# Designing a minibinder against a Bergeyella Nudix hydrolase domain

A tryptophan, with its broad indole ring, is the most distinctive residue of the site examined here. It lies on a strand of the target, a Nudix hydrolase domain-containing protein from Bergeyella zoohelcum. All structures and outcomes below are computed, and none has been tested in the laboratory.

Target sequence: MKNIPHQFSIRVYGCAVKDSHVLVSHEHYQGSYFTKFPGGGVEFGEGLHDALIREWKEEMGLDISIQAHFYTQDFFQSSAFDATVQIVTVYYLVDILNEKQLEILDHRLQEVRWLPISSENPMTFPVDQLVLEKLKSTFLL

Starting binder: DSEYEKALRRAKELAERTGKPLTVKVLLKEGSIVIRKIPGDPKLVEDRLREIKNYFKDKVITYEVYTIDNQ

Modelled complex:
């Protein structure tokens, strides 16, 4: 009988699209490397927009303007790092207000770069792979 | 490539002096920025910068190399 998660983590991510490129991060956590859209967990007392703005500032020193909701995960997903946690992910389209101030401020971050949206899909997790495919449909000719 | 050679000298100096991870910020000709962390090990910095140079080739305008203390 499979164990069922008994707690939720709500996570929010930003897709900054510019000139047919999207900003992605390469991260290291618990011995594994991941290519992801930048973002993180929603804290109690935060709305989704506030959480996303906070995460981008904390991780990269970037100020963002949230332009639109893009995708909310609609399938079951548990954390790759904690099987007791069920994850729900939400993705927004964002504009970066201060790109020249980009820094690596989070110890997990190894690289931040602009990925051509047309690239062969490098995203590590299935939900991020799906979101990149949706970006192709939305932003490519 | 004088920008690359400046960055390499700076990277070696910082690695030897601090031993801390180095941040490399690359400005590309099309105007985008790439930022990457490399080990602050004098034995490794040249190989890591060469990887960046080889990947971007002649598309680089500048390399900026620094440490972020207290990270």
């Amino acid at each position: 009988m499979k164990n069922i998660p008994h707690q939720f983590s709500i996570r929010v991510y930003g897709c900054a699209v510019k000139d047919s490129h999207v900003l992605v991060s390469h991260e290291h956590y618990q011995g594994s490397y991941f290519t992801k859209f930048p973002g993180g967990g929603v804290e109690f007392g935060e709305g989704l927009h506030d959480a996303l703005i906070r995460e981008w500032k904390e991780e990269m020193g970037l100020d963002i303007s949230i332009q639109a909701h893009f995708y909310t995960q609609d399938f079951f997903q548990s954390s790759a790092f904690d099987a007791t946690v069920q994850i729900v992910t939400v993705y927004y389209l964002v504009d970066i207000l201060n790109e020249k101030q980009l820094e690596i401020l989070d110890h997990r971050l190894q690289e931040v770069r602009w990925l051509p949206i047309s690239s062969e899909n490098p995203m590590t997790f299935p939900v991020d792979q799906l979101v990149l495919e949706k970006l192709k449909s939305t932003f490519l000719l | 490539d004088s920008e690359y050679e400046k960055a390499l000298r700076r990277a070696k100096e910082l690695a030897e002096r601090t031993g801390k991870p180095l941040t490399v910020k690359v400005l590309l000709k099309e105007g985008s920025i790439v930022i990457r962390k490399i080990p602050g090990d004098p034995k490794l910095v040249e190989d890591r910068l060469r990887e960046i140079k080889n990947y971007f080739k002649d598309k680089v305008i500048t390399y900026e190399v620094y440490t972020i203390d207290n990270q």

Each candidate carries one or two swaps made in the template, the best design so far, and is compared with it. The first template is the 71-residue starting binder, which the calculation cannot place reliably on the target.

## Candidate 1: binder positions 37 and 68

Isoleucine in place of Lys37, with glutamine in place of Ile68, is predicted to weaken binding. The binder's second strand loses a positive charge and a loop gains a polar group. Neither design docks convincingly, so contacts offer no explanation, and the template stays.

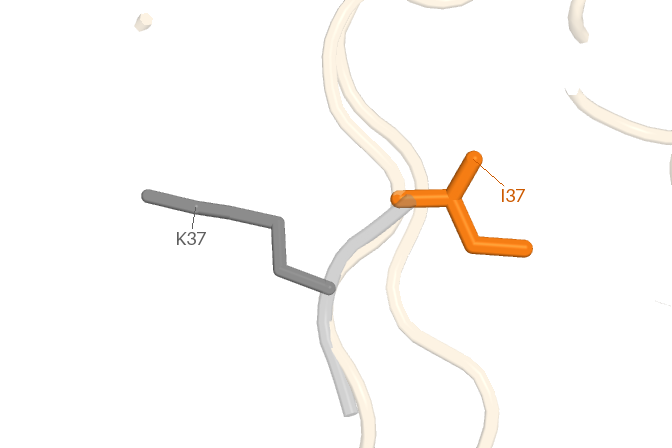
Isoleucine in place of Lys37, with no target residue near enough to draw; close-ups show old side chains in gray, new ones in orange and target residues in blue. These views use one predicted model apiece and draw its polar contacts as dashes; the text goes by what most predictions agree on, which may be fewer bonds.

## Candidate 2: binder position 37

Alone, isoleucine in place of Lys37 is also disfavored by the calculation. The placement remains uncertain, but this swap evidently needs no help from Gln68 to do harm.

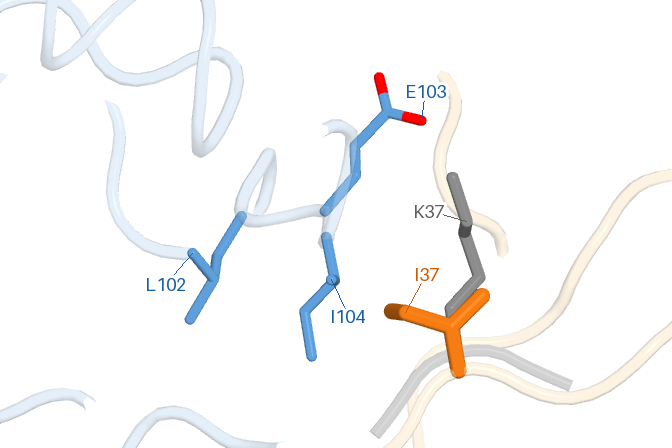
Isoleucine in place of Lys37, beside target Leu102, Glu103 and Ile104.

## Candidate 3: binder position 32

Isoleucine in place of Ser32 is predicted to be deleterious. A small hydroxyl side chain on the second strand becomes a branched hydrocarbon, with no dependable interface to show why that hurts.

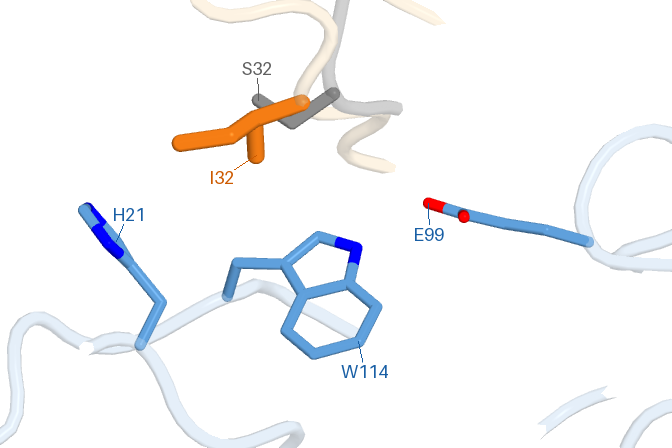
Isoleucine in place of Ser32, with target His21, Glu99 and Trp114.

## Candidate 4: binder position 37

With tyrosine in place of Lys37, binding is predicted to weaken. The binder still finds no settled position, and an aromatic ring appears to be another poor substitute for the flexible, charged lysine.

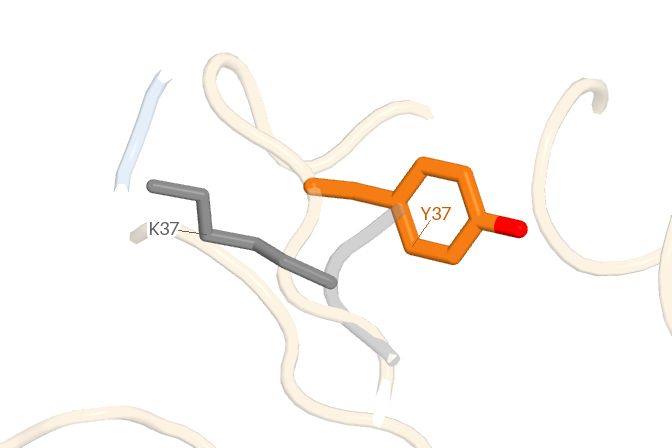
Tyrosine in place of Lys37, with no target residue close enough to show.

## Candidate 5: binder positions 25 and 71

Phenylalanine in place of Lys25 and methionine in place of Gln71 are together predicted to destabilize the complex. They make the first strand and the chain's end more hydrophobic, but docking stays unresolved and neither can be singled out.

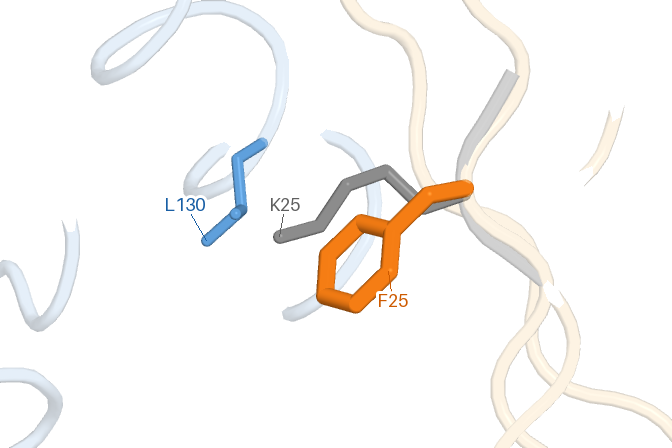
Phenylalanine in place of Lys25, with target Leu130.

## Candidate 6: binder positions 25 and 35

The calculation disfavors methionine in place of Lys25 combined with valine in place of Ile35. One removes a charge from the first strand, and the other shortens a hydrophobic side chain on the second. No trustworthy contacts separate their effects.

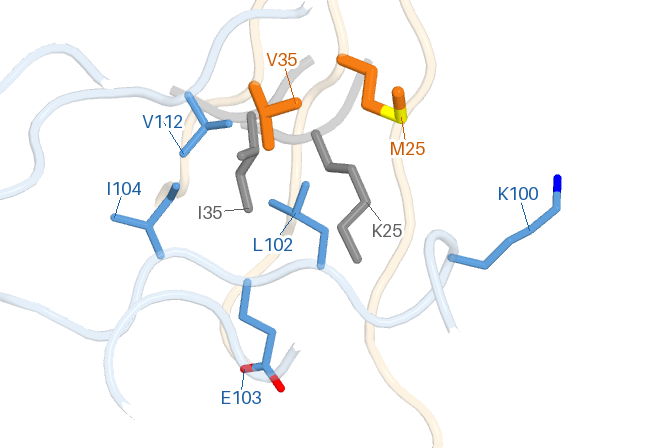
Valine in place of Ile35 and methionine in place of Lys25, with target Lys100, Leu102, Glu103, Ile104 and Val112.

## Candidate 7: binder position 37

Asparagine in place of Lys37 is predicted to be deleterious, again without a reliable placement. Since a short polar residue also falls short, lysine's length or charge may be what matters.

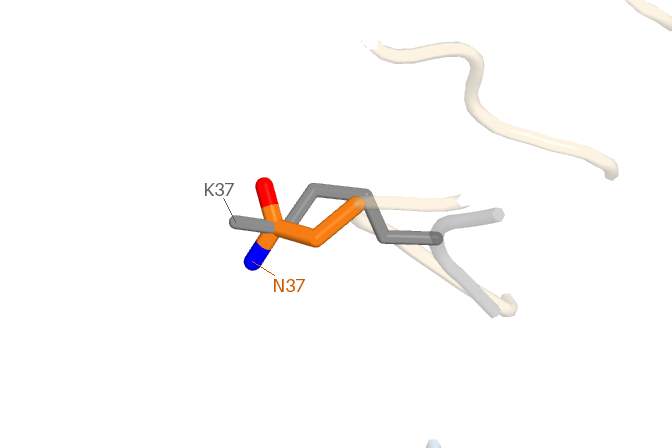
Asparagine in place of Lys37, with no target residue within drawing range.

## Candidate 8: binder position 68

Valine in place of Ile68 is predicted to be neutral. Trimming one carbon from this loop residue leaves the docking unresolved, and the swap is not kept.

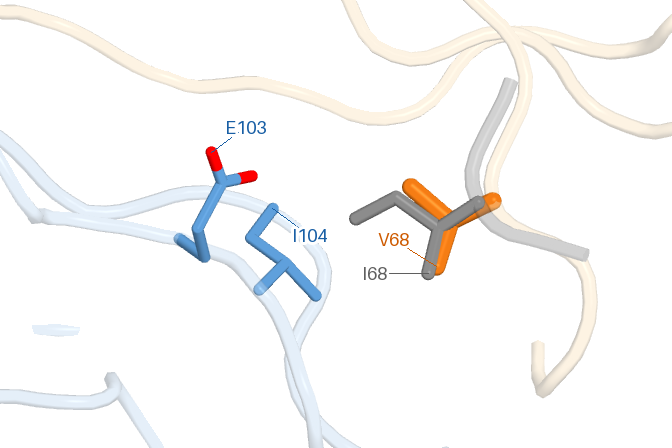
Valine in place of Ile68, near target Glu103 and Ile104.

## Candidate 9: binder position 33

Tryptophan in place of Ile33 leaves predicted binding about the same. The much larger hydrophobic surface does not anchor the second strand, so isoleucine stays.

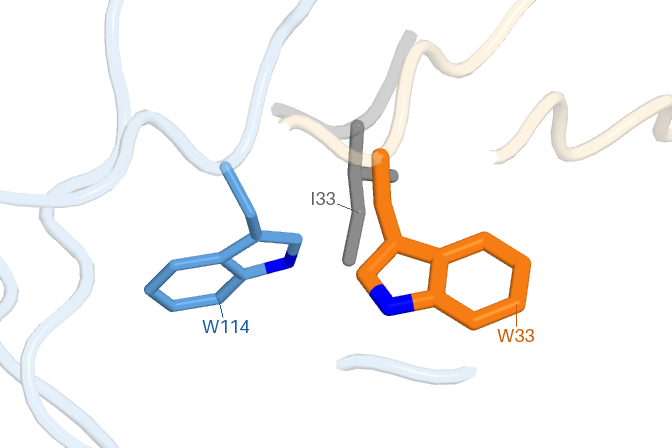
Tryptophan in place of Ile33, with target Trp114.

## Candidate 10: binder positions 36 and 37

Methionine in place of Arg36, together with aspartate in place of Lys37, is predicted to weaken binding. The second strand loses two positive charges and gains a negative one. That may be the cost, though no credible interface confirms it.

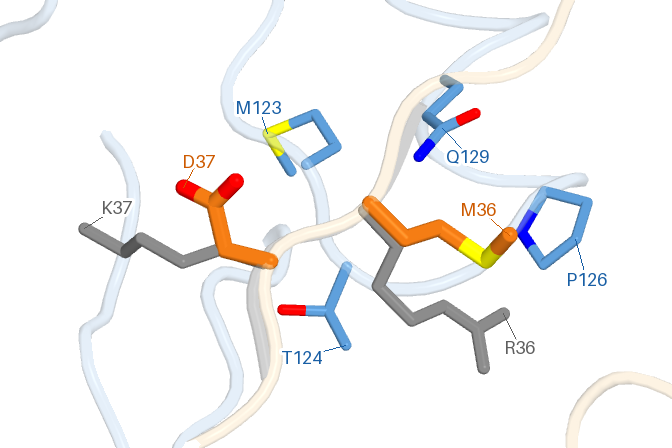
Aspartate in place of Lys37 and methionine in place of Arg36, with target Met123, Thr124, Pro126 and Gln129.

## Candidate 11: binder position 36

Lysine in place of Arg36 is neither favored nor disfavored by the calculation. The charge is preserved and the binder remains unplaced. The starting design is still the template.

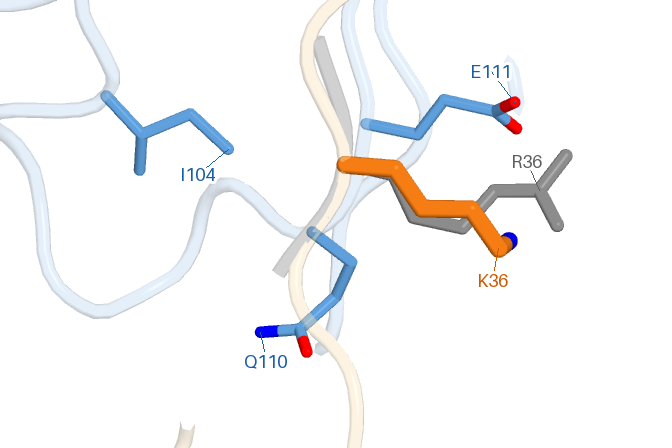
Lysine in place of Arg36, with target Ile104, Gln110 and Glu111.

## Candidate 12: binder positions 25 and 37

Proline in place of Lys25, with phenylalanine in place of Lys37, is predicted to destabilize the complex. Proline lacks the backbone NH used in strand pairing, and losing Lys37 has already proved unfavorable. With docking uncertain, either could be responsible.

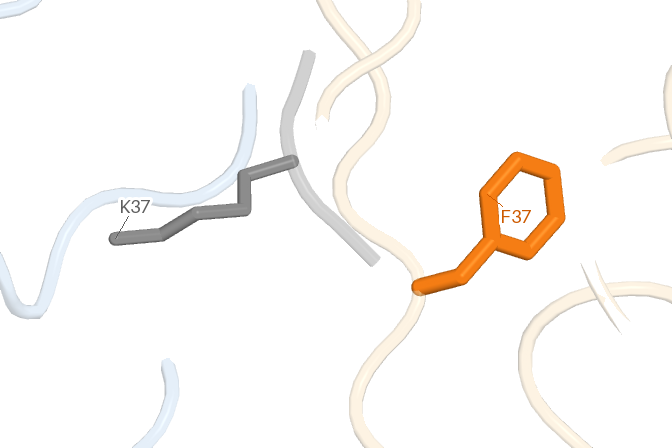
Phenylalanine in place of Lys37, with no target residue near enough to appear.

## Candidate 13: binder position 33

Glutamate in place of Ile33 is predicted to strengthen binding greatly, and this candidate becomes the template. A well-defined interface now appears. Glu33 lies against target Trp114, and their backbones hydrogen-bond, as in paired β-strands. Nearby, the backbone of binder Gly31 bonds to target His21, and binder Ser32 rests against target Arg113.

Isoleucine has the same backbone groups, and the carboxylate has no evident partner, so the contacts do not explain why glutamate brings this arrangement about.

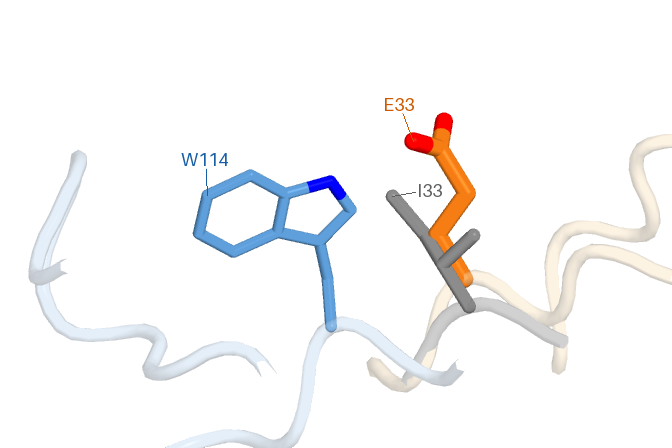
Glutamate in place of Ile33, beside target Trp114.

## Candidate 14: binder position 32

Phenylalanine in place of Ser32 is strongly disfavored by the calculation. Where serine touched target Arg113, the ring meets Lys18, His21 and Trp114, and the binder shifts. Binder Ile35 gains contact with target Glu103, Ile104 and Val112. However, Gly31 loses its bond to target His21, and Glu33 loses both its backbone bond and its packing with Trp114.

The added bulk probably pulls this end of the strand out of alignment, which would also fit the earlier result with isoleucine here. Ser32 stays.

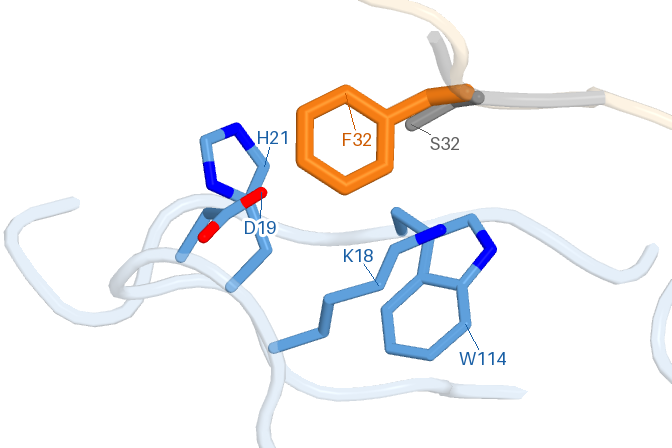
Phenylalanine in place of Ser32, with target Lys18, Asp19, His21 and Trp114.

## Candidate 15: binder position 31

Leucine in place of Gly31 is predicted to destabilize the complex severely. Glycine's backbone bonded to target His21, whereas with leucine the binder can no longer be placed reliably. The start of this strand may need glycine's unusual backbone freedom, or may lack room for a side chain. The swap is dropped.

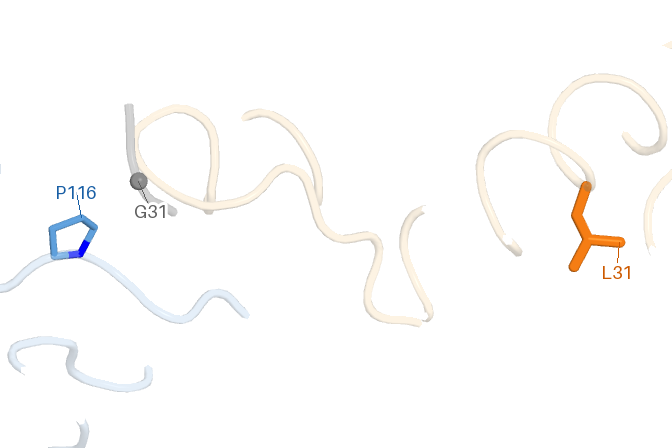
Leucine in place of Gly31, overlaid on the template's pose near target Pro116.

## Candidate 16: binder positions 30 and 68

Aspartate in place of Glu30 and leucine in place of Ile68 are together predicted to be beneficial, and both enter the template. Both lie in binder loops. Glu30 grazed target Arg113, Pro116 and Ser119, while the shorter aspartate only brushes Pro116. Ile68 rested on target Gln101 and Glu103, and leucine keeps only Glu103. Binder Glu33 also stops packing against target Trp114, although their backbone bond survives.

These reduced contacts do not account for the gain, and neither swap can be credited alone.

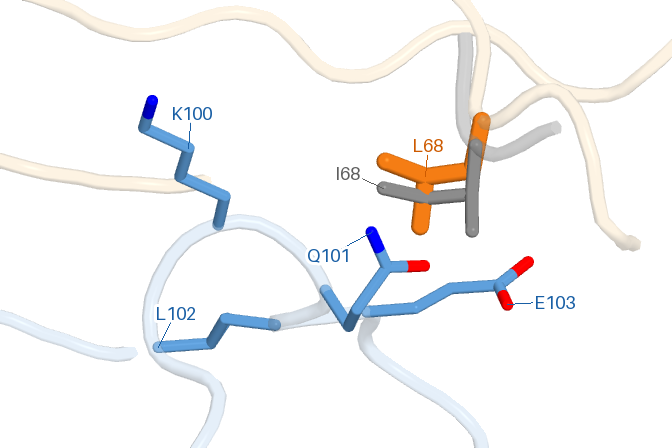
Leucine in place of Ile68, with target Lys100, Gln101, Leu102 and Glu103.

## Candidate 17: binder positions 33 and 35

With valine in place of Glu33 and alanine in place of Ile35, binding is predicted to weaken sharply. The binder shifts, and residue 33 trades its backbone pairing with target Trp114 for a backbone bond to Glu99 and contact with Glu99, Lys100 and Leu102. Ala35 retains isoleucine's backbone bond to target Val112 and its contact with Leu102, and also touches Ile104.

Binder Lys25 now bonds to the backbone of target Lys100 and Leu102, and Thr23 meets Ile104. In exchange, binder Gly31, Ser32 and Val34 lose their contacts with target His21, Arg113 and Glu111, respectively. The new contacts apparently cannot make up for the disrupted strand pairing. Either swap could drive the shift, and neither is kept.

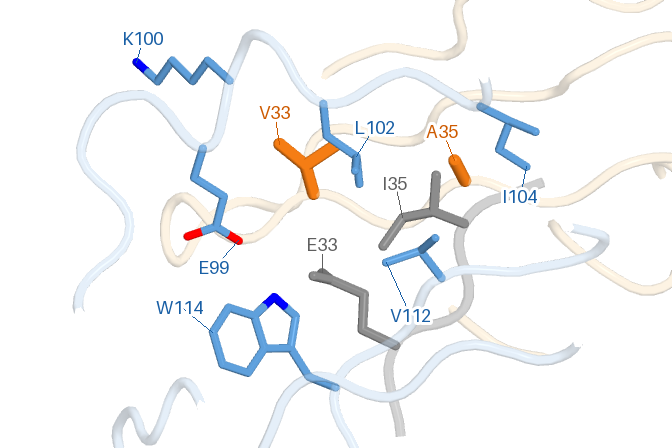
Alanine in place of Ile35 and valine in place of Glu33, with target Glu99, Lys100, Leu102, Ile104, Val112 and Trp114.

## Candidate 18: binder position 33

Isoleucine in place of Glu33 is favored by the calculation and is carried forward. It keeps the backbone bond to target Trp114 and restores the packing that glutamate had lost. A branched hydrocarbon plausibly suits both the strand and the indole surface.

This is also the residue of the starting binder, which had no reliable placement. Its advantage therefore seems to depend on Asp30, Leu68 or both.

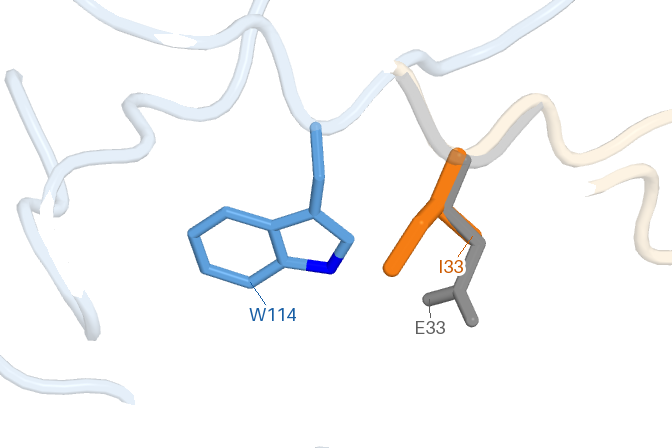
Isoleucine in place of Glu33, against target Trp114.

## What the target wants from a binder

Candidate 18 is the best design overall, with a confidently modelled interface and far stronger predicted binding than the start. It differs from the start only by aspartate in place of Glu30 and leucine in place of Ile68.

Final binder: DSEYEKALRRAKELAERTGKPLTVKVLLKDGSIVIRKIPGDPKLVEDRLREIKNYFKDKVITYEVYTLDNQ

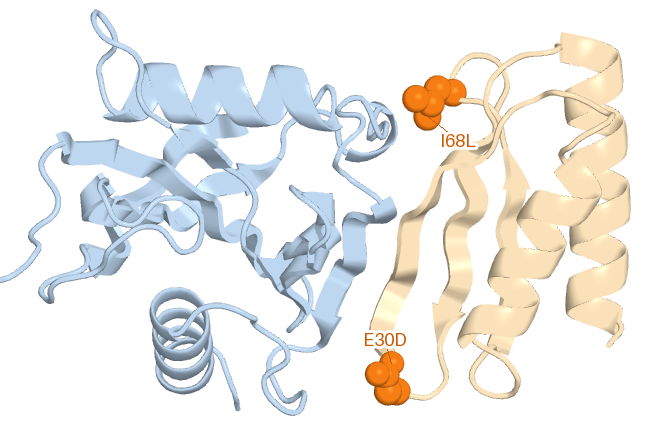
The final complex, with the target in pale blue, the binder in pale orange and side chains that differ from the start as orange spheres.

The predictions favor a binder strand paired with the target's own, through backbone bonds from binder Ile33 to target Trp114 and from binder Ile35 to target Val112. Hydrophobic side chains support this pairing: Ile33 covers Trp114, Ile35 meets target Leu102, and Val34 lies against target Glu111 and Arg113. At the strand's start, they favor small residues, with Gly31 bonding to target His21 and Ser32 beside Arg113.

At the other end, long, positively charged side chains appear to suit the site. Binder Arg36 forms a salt bridge with target Glu111 and touches Gln110, while Lys37 lies against target Ile104 and bonds to its backbone. Every candidate lacking Lys37 is disfavored, although all were judged before a reliable interface emerged. Beyond the strand, the predictions favor Asp30 and Leu68 as a pair, with the leucine resting on target Gln101 and Glu103.

The calculations argue against adding bulk at binder positions 31 and 32, replacing Lys37, or shrinking residues 33 and 35 together. New contacts elsewhere are not predicted to repay the loss of backbone pairing with target Trp114.